Researcher: This site asks a binder to cover exposed hydrophobic side chains while also satisfying the polar backbone of a strand and a loop, with charged residues close by. The target is a DUF1488 domain-containing protein from Hyphomicrobiales, and the binder is a 94-residue minibinder.

Target sequence: MSLSFPNRSRSYDASTNRIRFIGHDGMFEVPFLVDADVFPGASTEAAYLAAFDAGRDVIQRAAAKAYGYTRRRLYILTASDFR

Starting binder: MSLRELIAAIRDLIDRLERGEISPDDAWIEAKRLVRANARPVEVDEDGNAPVVEGPGGLRVPAEPWDEEEYDYDKDAVLALLREALAALEAEAQ

Here is the predicted structure of the unmutated complex.
Amino acid sequence: MSLSFPNRSRSYDASTNRIRFIGHDGMFEVPFLVDADVFPGASTEAAYLAAFDAGRDVIQRAAAKAYGYTRRRLYILTASDFR
Amino acid sequence: MSLRELIAAIRDLIDRLERGEISPDDAWIEAKRLVRANARPVEVDEDGNAPVVEGPGGLRVPAEPWDEEEYDYDKDAVLALLREALAALEAEAQ
Repeated sequence: MSLSFPNRSRSYDASTNRIRFIGHDGMFEVPFLVDADVFPGASTEAAYLAAFDAGRDVIQRAAAKAYGYTRRRLYILTASDFR
Repeated sequence: MSLRELIAAIRDLIDRLERGEISPDDAWIEAKRLVRANARPVEVDEDGNAPVVEGPGGLRVPAEPWDEEEYDYDKDAVLALLREALAALEAEAQ
């Protein structure tokens, strides 16, 4: 199995303070969340999304690692996933 | 629709996407619709979240669109996905 990220969309959810994005295992879509507090110095939606865009490669590798580790219905990436 | 008709439809999507006649987002949406229309329910995970259906070639897609589904697909990436899906469909047709 291989995870890819052909859908570049991402959105900020202020109620949970997380950014949502989608990965792909073939045609199957896999939702991911990343805690916004992973992005030091950002405090607005625009800043969080800009930080996400700048770190997209690192975030996608962390997502792929989490997906390969275990099967889950929801993946939430935290600071520990980026060490 | 038949497996042959589905293969032809996916080939048409690939051709139209290559020619720029359809956007990557629309091509992906239509591909999911085509697979879903020819799919059967499969066992969901133990939490039952985001039900999945399985079409010909073992192609798995969500049973319903996500509530907050957003699209910004890359053309070359969608072409790769569709070509992979087509190969799976063609293998089943043998």

How do they meet?

Modeller: Every structure and outcome here is a computational prediction, and none is a measurement. The binder's second strand pairs with target Phe28 through the backbone of Arg60. Binder Trp28, Val35, Leu59, Val61 and Ala85 surround target Met27, while the binder loop from Glu70 to Asp74 follows target Pro6 to Ser9.

Researcher: The first binder variant is Lys32→Tyr + Val52→Met + Leu81→His. Originally Lys32 forms a salt bridge with target Glu29, Val52 rests on target Phe28, and Leu81 covers target Pro6 and Gly26. What happens?

Modeller: Computed binding goes down sharply, and no reliable binding arrangement emerges. Bulkier side chains may crowd the interface, but the three swaps cannot be separated.

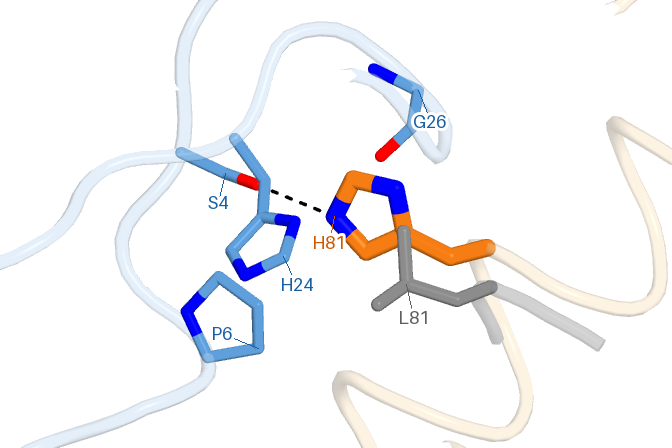
Binder Leu81→His near target Pro6, His24 and Gly26, with the old side chain gray, the new one orange and target residues blue. Each close-up shows one of several predicted models, with close polar atoms joined by dashes; some don't hold up in repeat predictions, and the text doesn't count them.

Researcher: What about Glu84→Arg, in the third helix, where the glutamate has no lasting contact with the target?

Modeller: It is predicted to be harmless, with no gain. Arginine finds no regular partner either, which probably explains why reversing the charge matters so little.

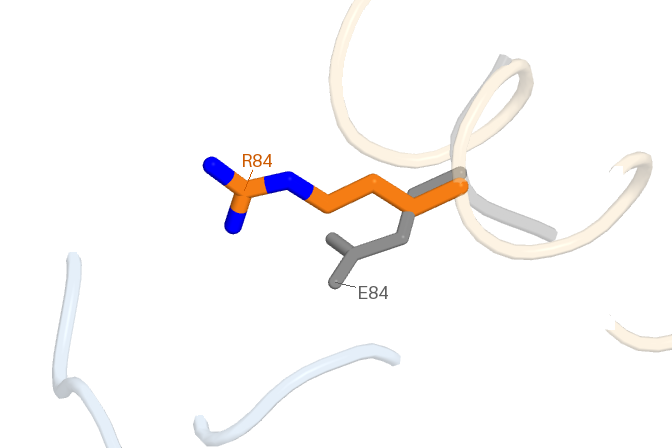
Binder Glu84→Arg, with no target residue near enough to show.

Researcher: Next is Val35→Phe + Asp74→Thr + Leu81→Pro. Val35, in the second helix, touches target Met27, Asp74 shares a backbone hydrogen bond with target Pro6, and Leu81 lies against target Pro6 and Gly26.

Modeller: That is a large predicted loss, leaving no dependable picture of the complex. Proline could disrupt the third helix, although either accompanying swap may contribute.

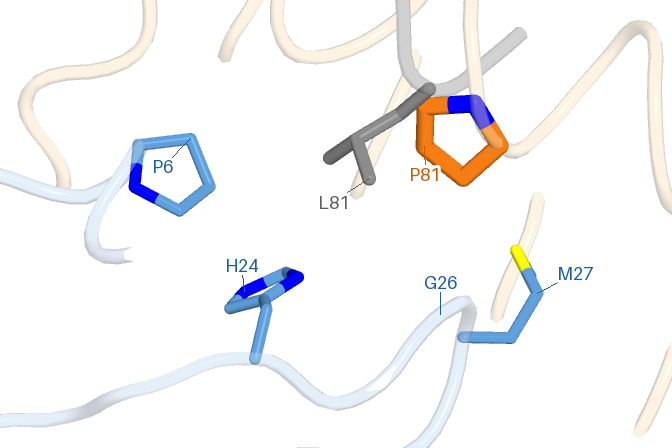
Binder Leu81→Pro beside target Pro6, His24, Gly26 and Met27.

Researcher: Binder Glu70 hydrogen-bonds through its backbone to target Asn7 and Ser9. How does Glu70→His fare?

Modeller: Computed binding stays about level. Histidine keeps both bonds, presumably because they depend on the loop's main chain.

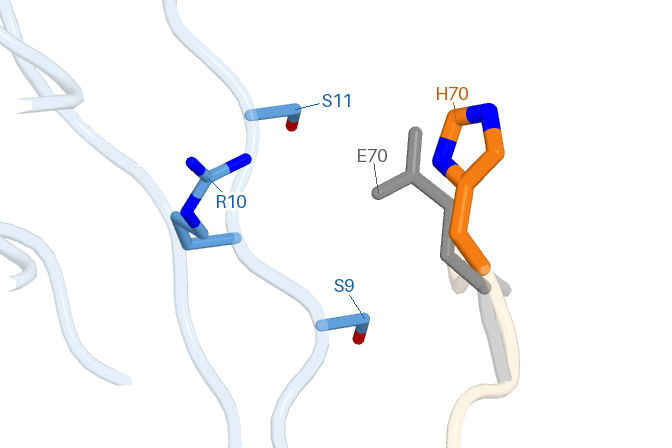
Binder Glu70→His near target Ser9, Arg10 and Ser11.

Researcher: And Leu81→Thr alone, replacing the leucine over target Pro6 and Gly26?

Modeller: The modelled interface deteriorates. Threonine only grazes target Ser4, Gly26 and Met27. Binder Pro62 gains contact with target Phe28, but binder Leu59 leaves target Met27, and binder Glu70 loses its bond to target Asn7. A short, polar side chain probably cannot fill the space that leucine occupies.

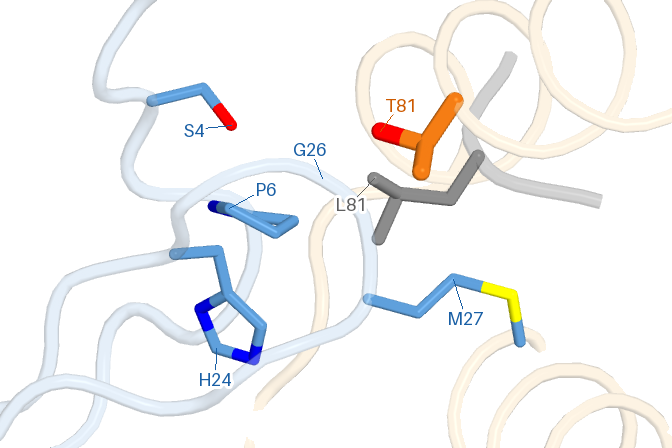
Binder Leu81→Thr among target Ser4, Pro6, Gly26 and Met27.

Researcher: Consider Trp28→Asn + Asp47→Gln + Tyr71→Asn. Trp28, in the second helix, lies against target His24 and Met27 and hydrogen-bonds to Glu29. In the loops, Asp47 touches target Arg73, and Tyr71 brushes target Asn7 and Ser9.

Modeller: The combination is computed to be neutral. Asn28 and Gln47 make only faint contact, while Asn71 hydrogen-bonds to target Asn7. Binder Lys32 and Pro62 pick up target Met27 and Phe28 respectively, as binder Leu59 loses Met27 and Glu70 loses Asn7. Gains may offset losses.

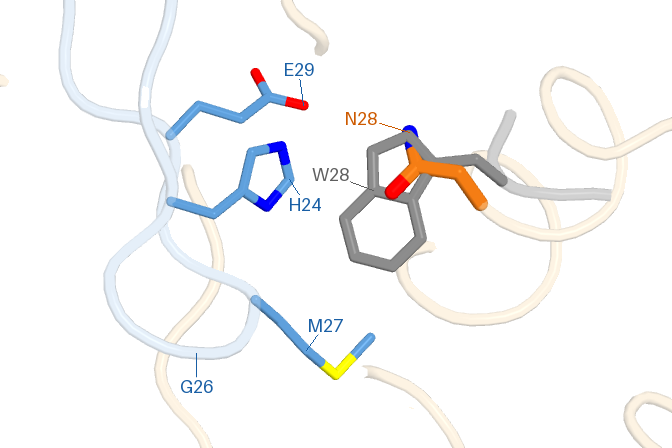
Binder Trp28→Asn facing target His24, Met27 and Glu29.

Researcher: What of Asp47→Asn + Tyr71→Gln + Leu81→Met? Again, the old residues meet target Arg73, lightly touch Asn7 and Ser9, and cover Pro6 and Gly26, respectively.

Modeller: This variant is predicted to be harmful. Asn47 disengages, Gln71 remains peripheral, and Met81 lies against target Pro6 and His24 instead of Gly26. Binder Tyr73 gains a hydrogen bond to target Glu29, apparently too little to compensate for the altered packing.

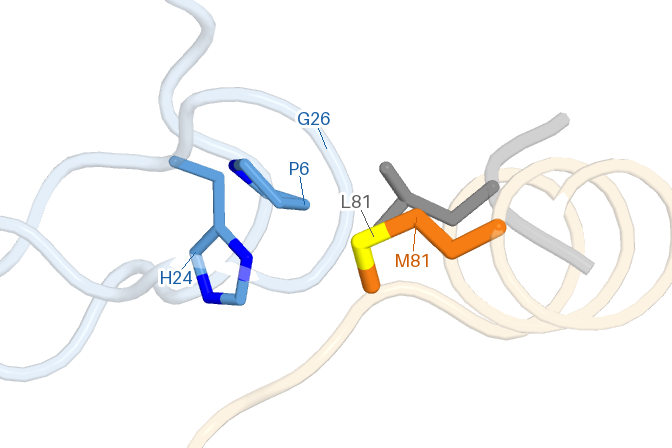
Binder Leu81→Met near target Pro6, His24 and Gly26.

Researcher: Glu69→Lys + Tyr71→His + Tyr73→Met all fall in one loop. Glu69 sits near the like charge of target Glu29, Tyr71 skims target Asn7 and Ser9, and Tyr73 contacts target Pro6, Asn7 and His24, hydrogen-bonding to that histidine.

Modeller: There is no clear predicted gain or loss, so the start remains the best design so far. Lys69 and His71 make glancing contacts, and Met73 keeps target Pro6 and Asn7 but loses His24. Relief of charge repulsion might balance that loss.

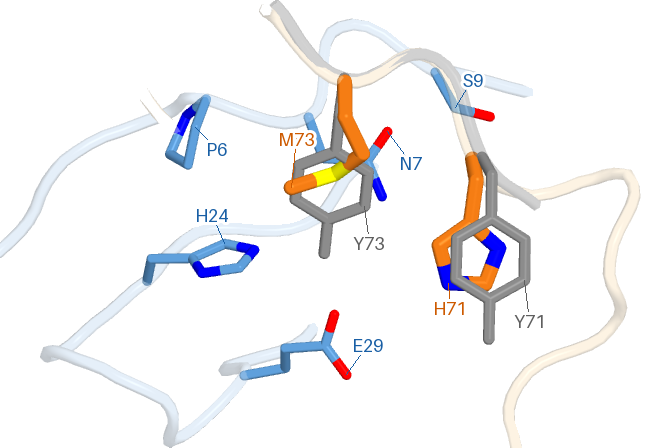
Binder Tyr73→Met + Tyr71→His beside target Pro6, Asn7, Ser9, His24 and Glu29.

Researcher: Then comes Gly20→Asp + Lys32→Ser + Val52→Ala. Gly20 is a loop residue with no stable target contact, Lys32 in the second helix pairs with target Glu29, and Val52 in the first strand touches target Phe28.

Modeller: Computed binding goes up greatly, making this the best design so far. Asp20 stays uninvolved, Ser32 gives up the salt bridge and just brushes target Met27, and Ala52 still touches Phe28. Binder Trp28 now lies against target Glu29, and binder Gly48 gains a backbone hydrogen bond with target Arg73. Smaller side chains may let the surfaces settle together, though no single swap can take the credit.

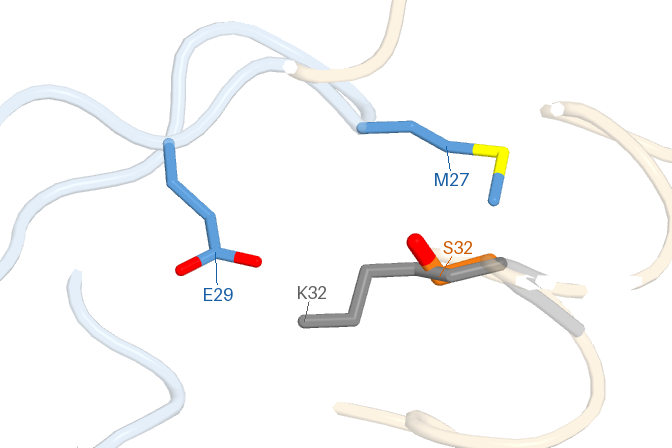
Binder Lys32→Ser near target Met27 and Glu29.

Researcher: With those swaps carried forward, what does Ser32→Gln + Asp47→Val + Ala85→Arg do? Ser32 grazes target Met27, Asp47 now rests on target Arg71, and Ala85 meets Met27 from the third helix.

Modeller: The modelled interface deteriorates badly. Gln32 makes only light contact, Val47 reaches target Tyr67 and Arg71, Arg85 keeps Met27, and binder Asp74 adds target Arg8. However, binder Val35 loses Met27, and the backbone bonds to target Arg73 and Phe28 disappear. Added bulk around Met27 may lever the binder out of place.

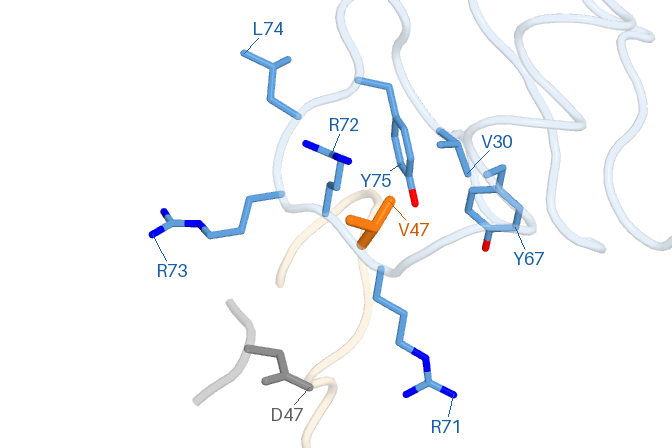
Binder Asp47→Val near target Tyr67, Arg71 and Arg73, with the old binder laid onto the new pose.

Researcher: Binder Asn49 sits in a loop at the fringe of target Arg71, Arg72 and Arg73. What follows from Asn49→Tyr?

Modeller: Predicted binding is essentially unchanged. Tyrosine merely skims Arg73, so its ring probably buries little extra surface.

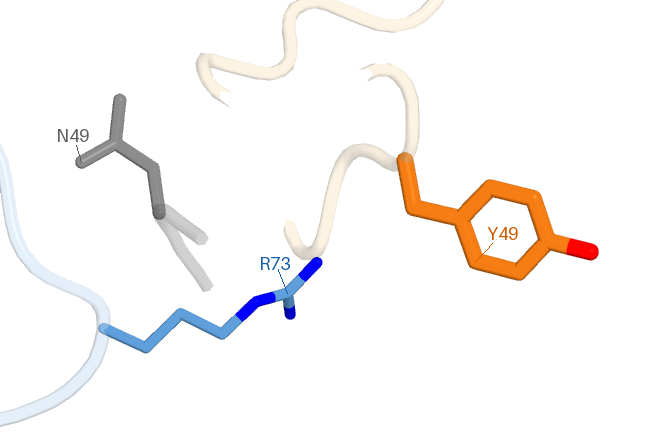
Binder Asn49→Tyr beside target Arg73, with the old binder superimposed on the new pose.

Researcher: How about Asp47→Leu + Glu70→Asp + Asp74→Lys? Asp47 contacts target Arg71, while Glu70 uses its backbone to bond with target Asn7 and Ser9, as Asp74 does with target Pro6.

Modeller: It is computed to be strongly unfavorable, and the binder has no trustworthy placement. Trading acidic residues for leucine and lysine may suit this arginine-rich surface poorly, but there are no contacts to confirm that.

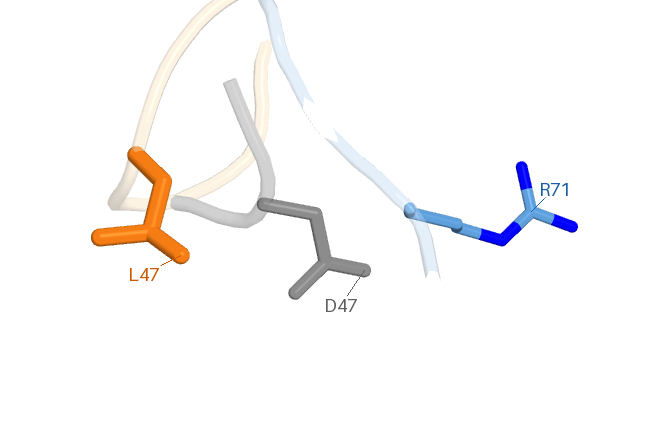
Binder Asp47→Leu near target Arg71, with the variant laid onto the earlier design's pose.

Researcher: Arg60→Met changes the strand residue whose backbone pairs with target Phe28. What is the result?

Modeller: A predicted loss. Methionine keeps the backbone bond, so the contacts do not explain the decline.

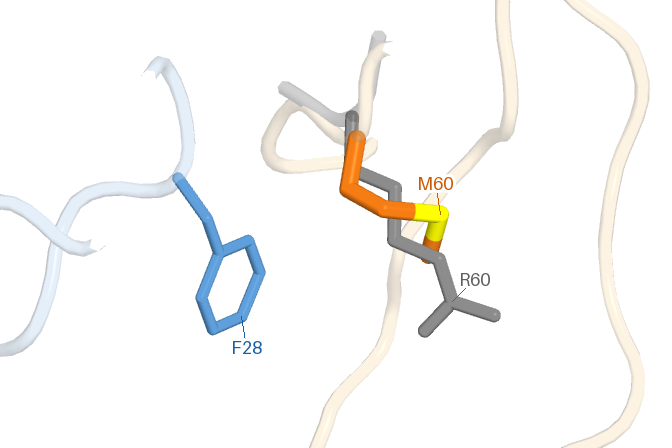
Binder Arg60→Met alongside target Phe28.

Researcher: And Ala52→Arg, where alanine sits against that same target phenylalanine?

Modeller: Computed binding goes down, although arginine still contacts Phe28. A long, charged side chain probably costs more to immobilize and strip of water than this contact repays.

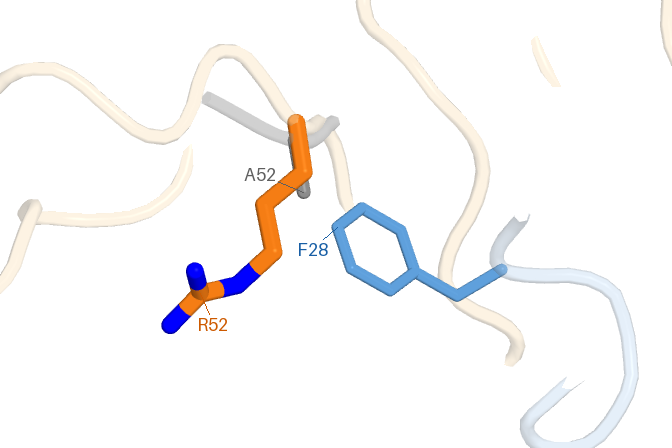
Binder Ala52→Arg against target Phe28.

Researcher: Glu69→Asp shortens a loop residue that has no persistent target contact in the best design so far.

Modeller: That is predicted to be harmless but brings no benefit. Aspartate has the same charge and also stays unengaged, so the target likely sees little difference.

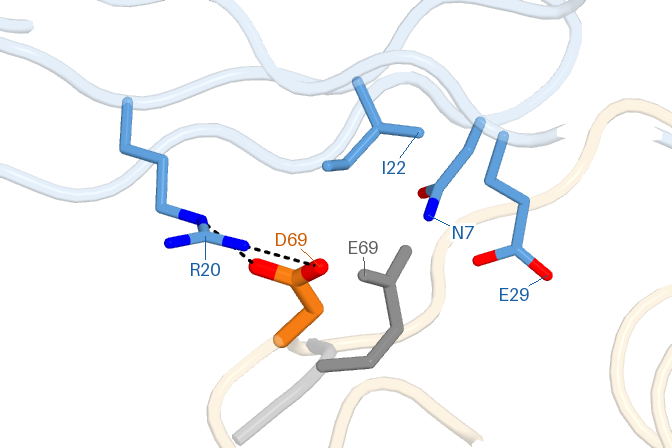
Binder Glu69→Asp with target Asn7, Arg20, Ile22 and Glu29.

Researcher: Take Trp28→Phe + Gly48→Gln + Trp66→Lys. Trp28 covers target His24, Met27 and Glu29 and hydrogen-bonds to the glutamate. Gly48 pairs with the backbone of target Arg73, and loop residue Trp66 lies over target Glu29 and Pro31.

Modeller: Together they are computed to be unfavorable. The new phenylalanine keeps the packing without the hydrogen bond, and Gln48 keeps the backbone pairing. Lys66 finds no lasting partner, and binder Leu59 loses target Met27. Losing the broad ring of Trp66 is a plausible cause, though it is not isolated here.

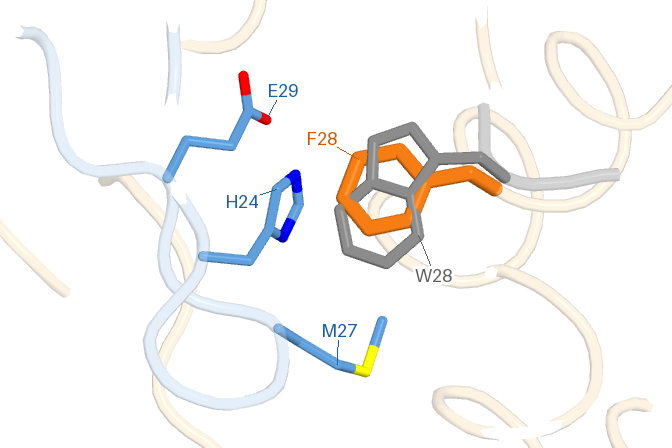
Binder Trp28→Phe facing target His24, Met27 and Glu29.

Researcher: What about Leu59→Gly + Tyr73→Phe + Asp74→Lys? Leu59 touches target Met27, Tyr73 sits against target Pro6 and Asn7 and bonds to His24, and the backbone of Asp74 bonds to target Pro6.

Modeller: The predicted loss is large, with no credible bound arrangement. Glycine may loosen the second strand, and phenylalanine lacks tyrosine's hydroxyl. Lys74 might also repel target Arg8, but each variant changing that position includes other swaps.

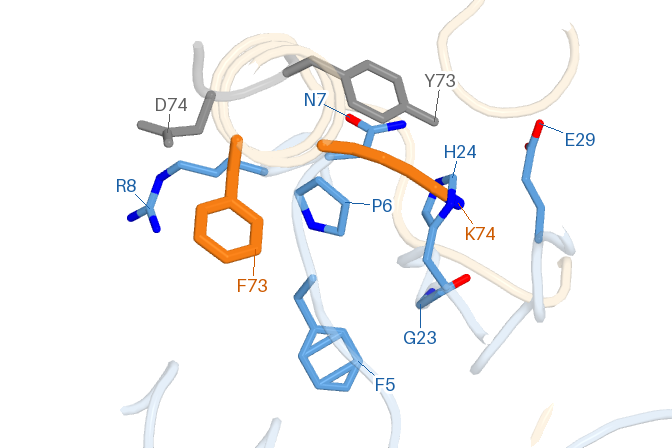
Binder Tyr73→Phe + Asp74→Lys near target Pro6, Asn7, Arg8 and His24, with the variant placed on the earlier design's pose.

Researcher: Binder Pro62, in the second strand, rests against target Phe28 and Glu29. How does Pro62→Asn fare?

Modeller: The modelled interface improves, and the swap is kept. Asparagine retains both contacts and adds a hydrogen bond to the backbone of Glu29. Binder Arg60 now also leans on target Phe28, although binder Trp28 loses its bond to Glu29 and Leu59 leaves Met27. The likely advantage is an amide that satisfies exposed target backbone, which proline's side chain cannot do.

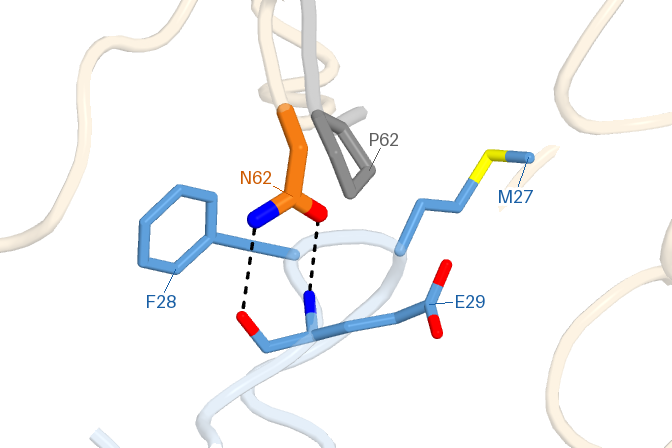
Binder Pro62→Asn beside target Met27, Phe28 and Glu29.

Researcher: Which design is best overall?

Modeller: It carries Gly20→Asp + Lys32→Ser + Val52→Ala + Pro62→Asn, a large predicted gain over the start, with a confidently modelled interface.

Final binder: MSLRELIAAIRDLIDRLERDEISPDDAWIEASRLVRANARPVEVDEDGNAPAVEGPGGLRVNAEPWDEEEYDYDKDAVLALLREALAALEAEAQ

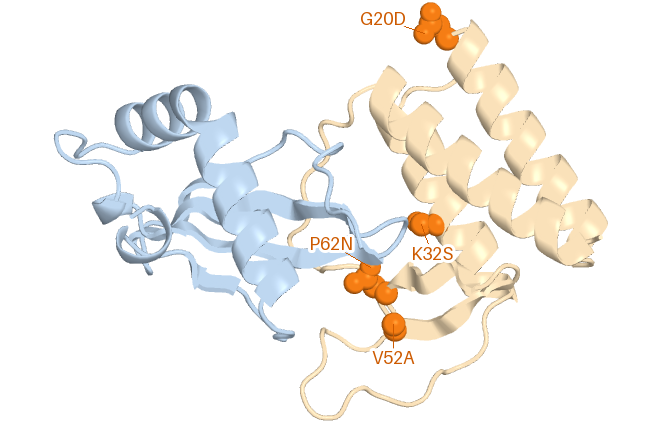
The whole final complex, with the target pale blue, the binder pale orange and side chains that differ from the start as orange spheres.

Researcher: So what does this target want from a binder?

Modeller: The predictions favor a close fit around target Met27 and Phe28. Binder Trp28, Val35, Val61 and Ala85 give the methionine a nonpolar surround, while Asn49, Ala52, Arg60 and Asn62 meet the phenylalanine. Small residues at binder positions 32 and 52 are favored as part of a combination, and single swaps support alanine over arginine at 52, arginine over methionine at 60, and asparagine over proline at 62. Target Glu29 needs no salt bridge from position 32, and is covered by binder Trp28, Asn62 and Trp66.

They also favor preserving the backbone bonds to target Phe28 and along target Pro6 to Ser9, where binder Glu70, Asp72 and Asp74 hold the loop and Tyr73 and Ala77 add packing. Leucine is the best-supported choice at binder position 81, since every variant replacing it fares worse. Binder positions 49, 69, 70 and 84 tolerate their single swaps. On the less certain evidence of combined swaps, the predictions advise against adding bulk around target Met27, removing binder Trp66 or Asp74, and putting proline in the contacting helix or glycine in the pairing strand.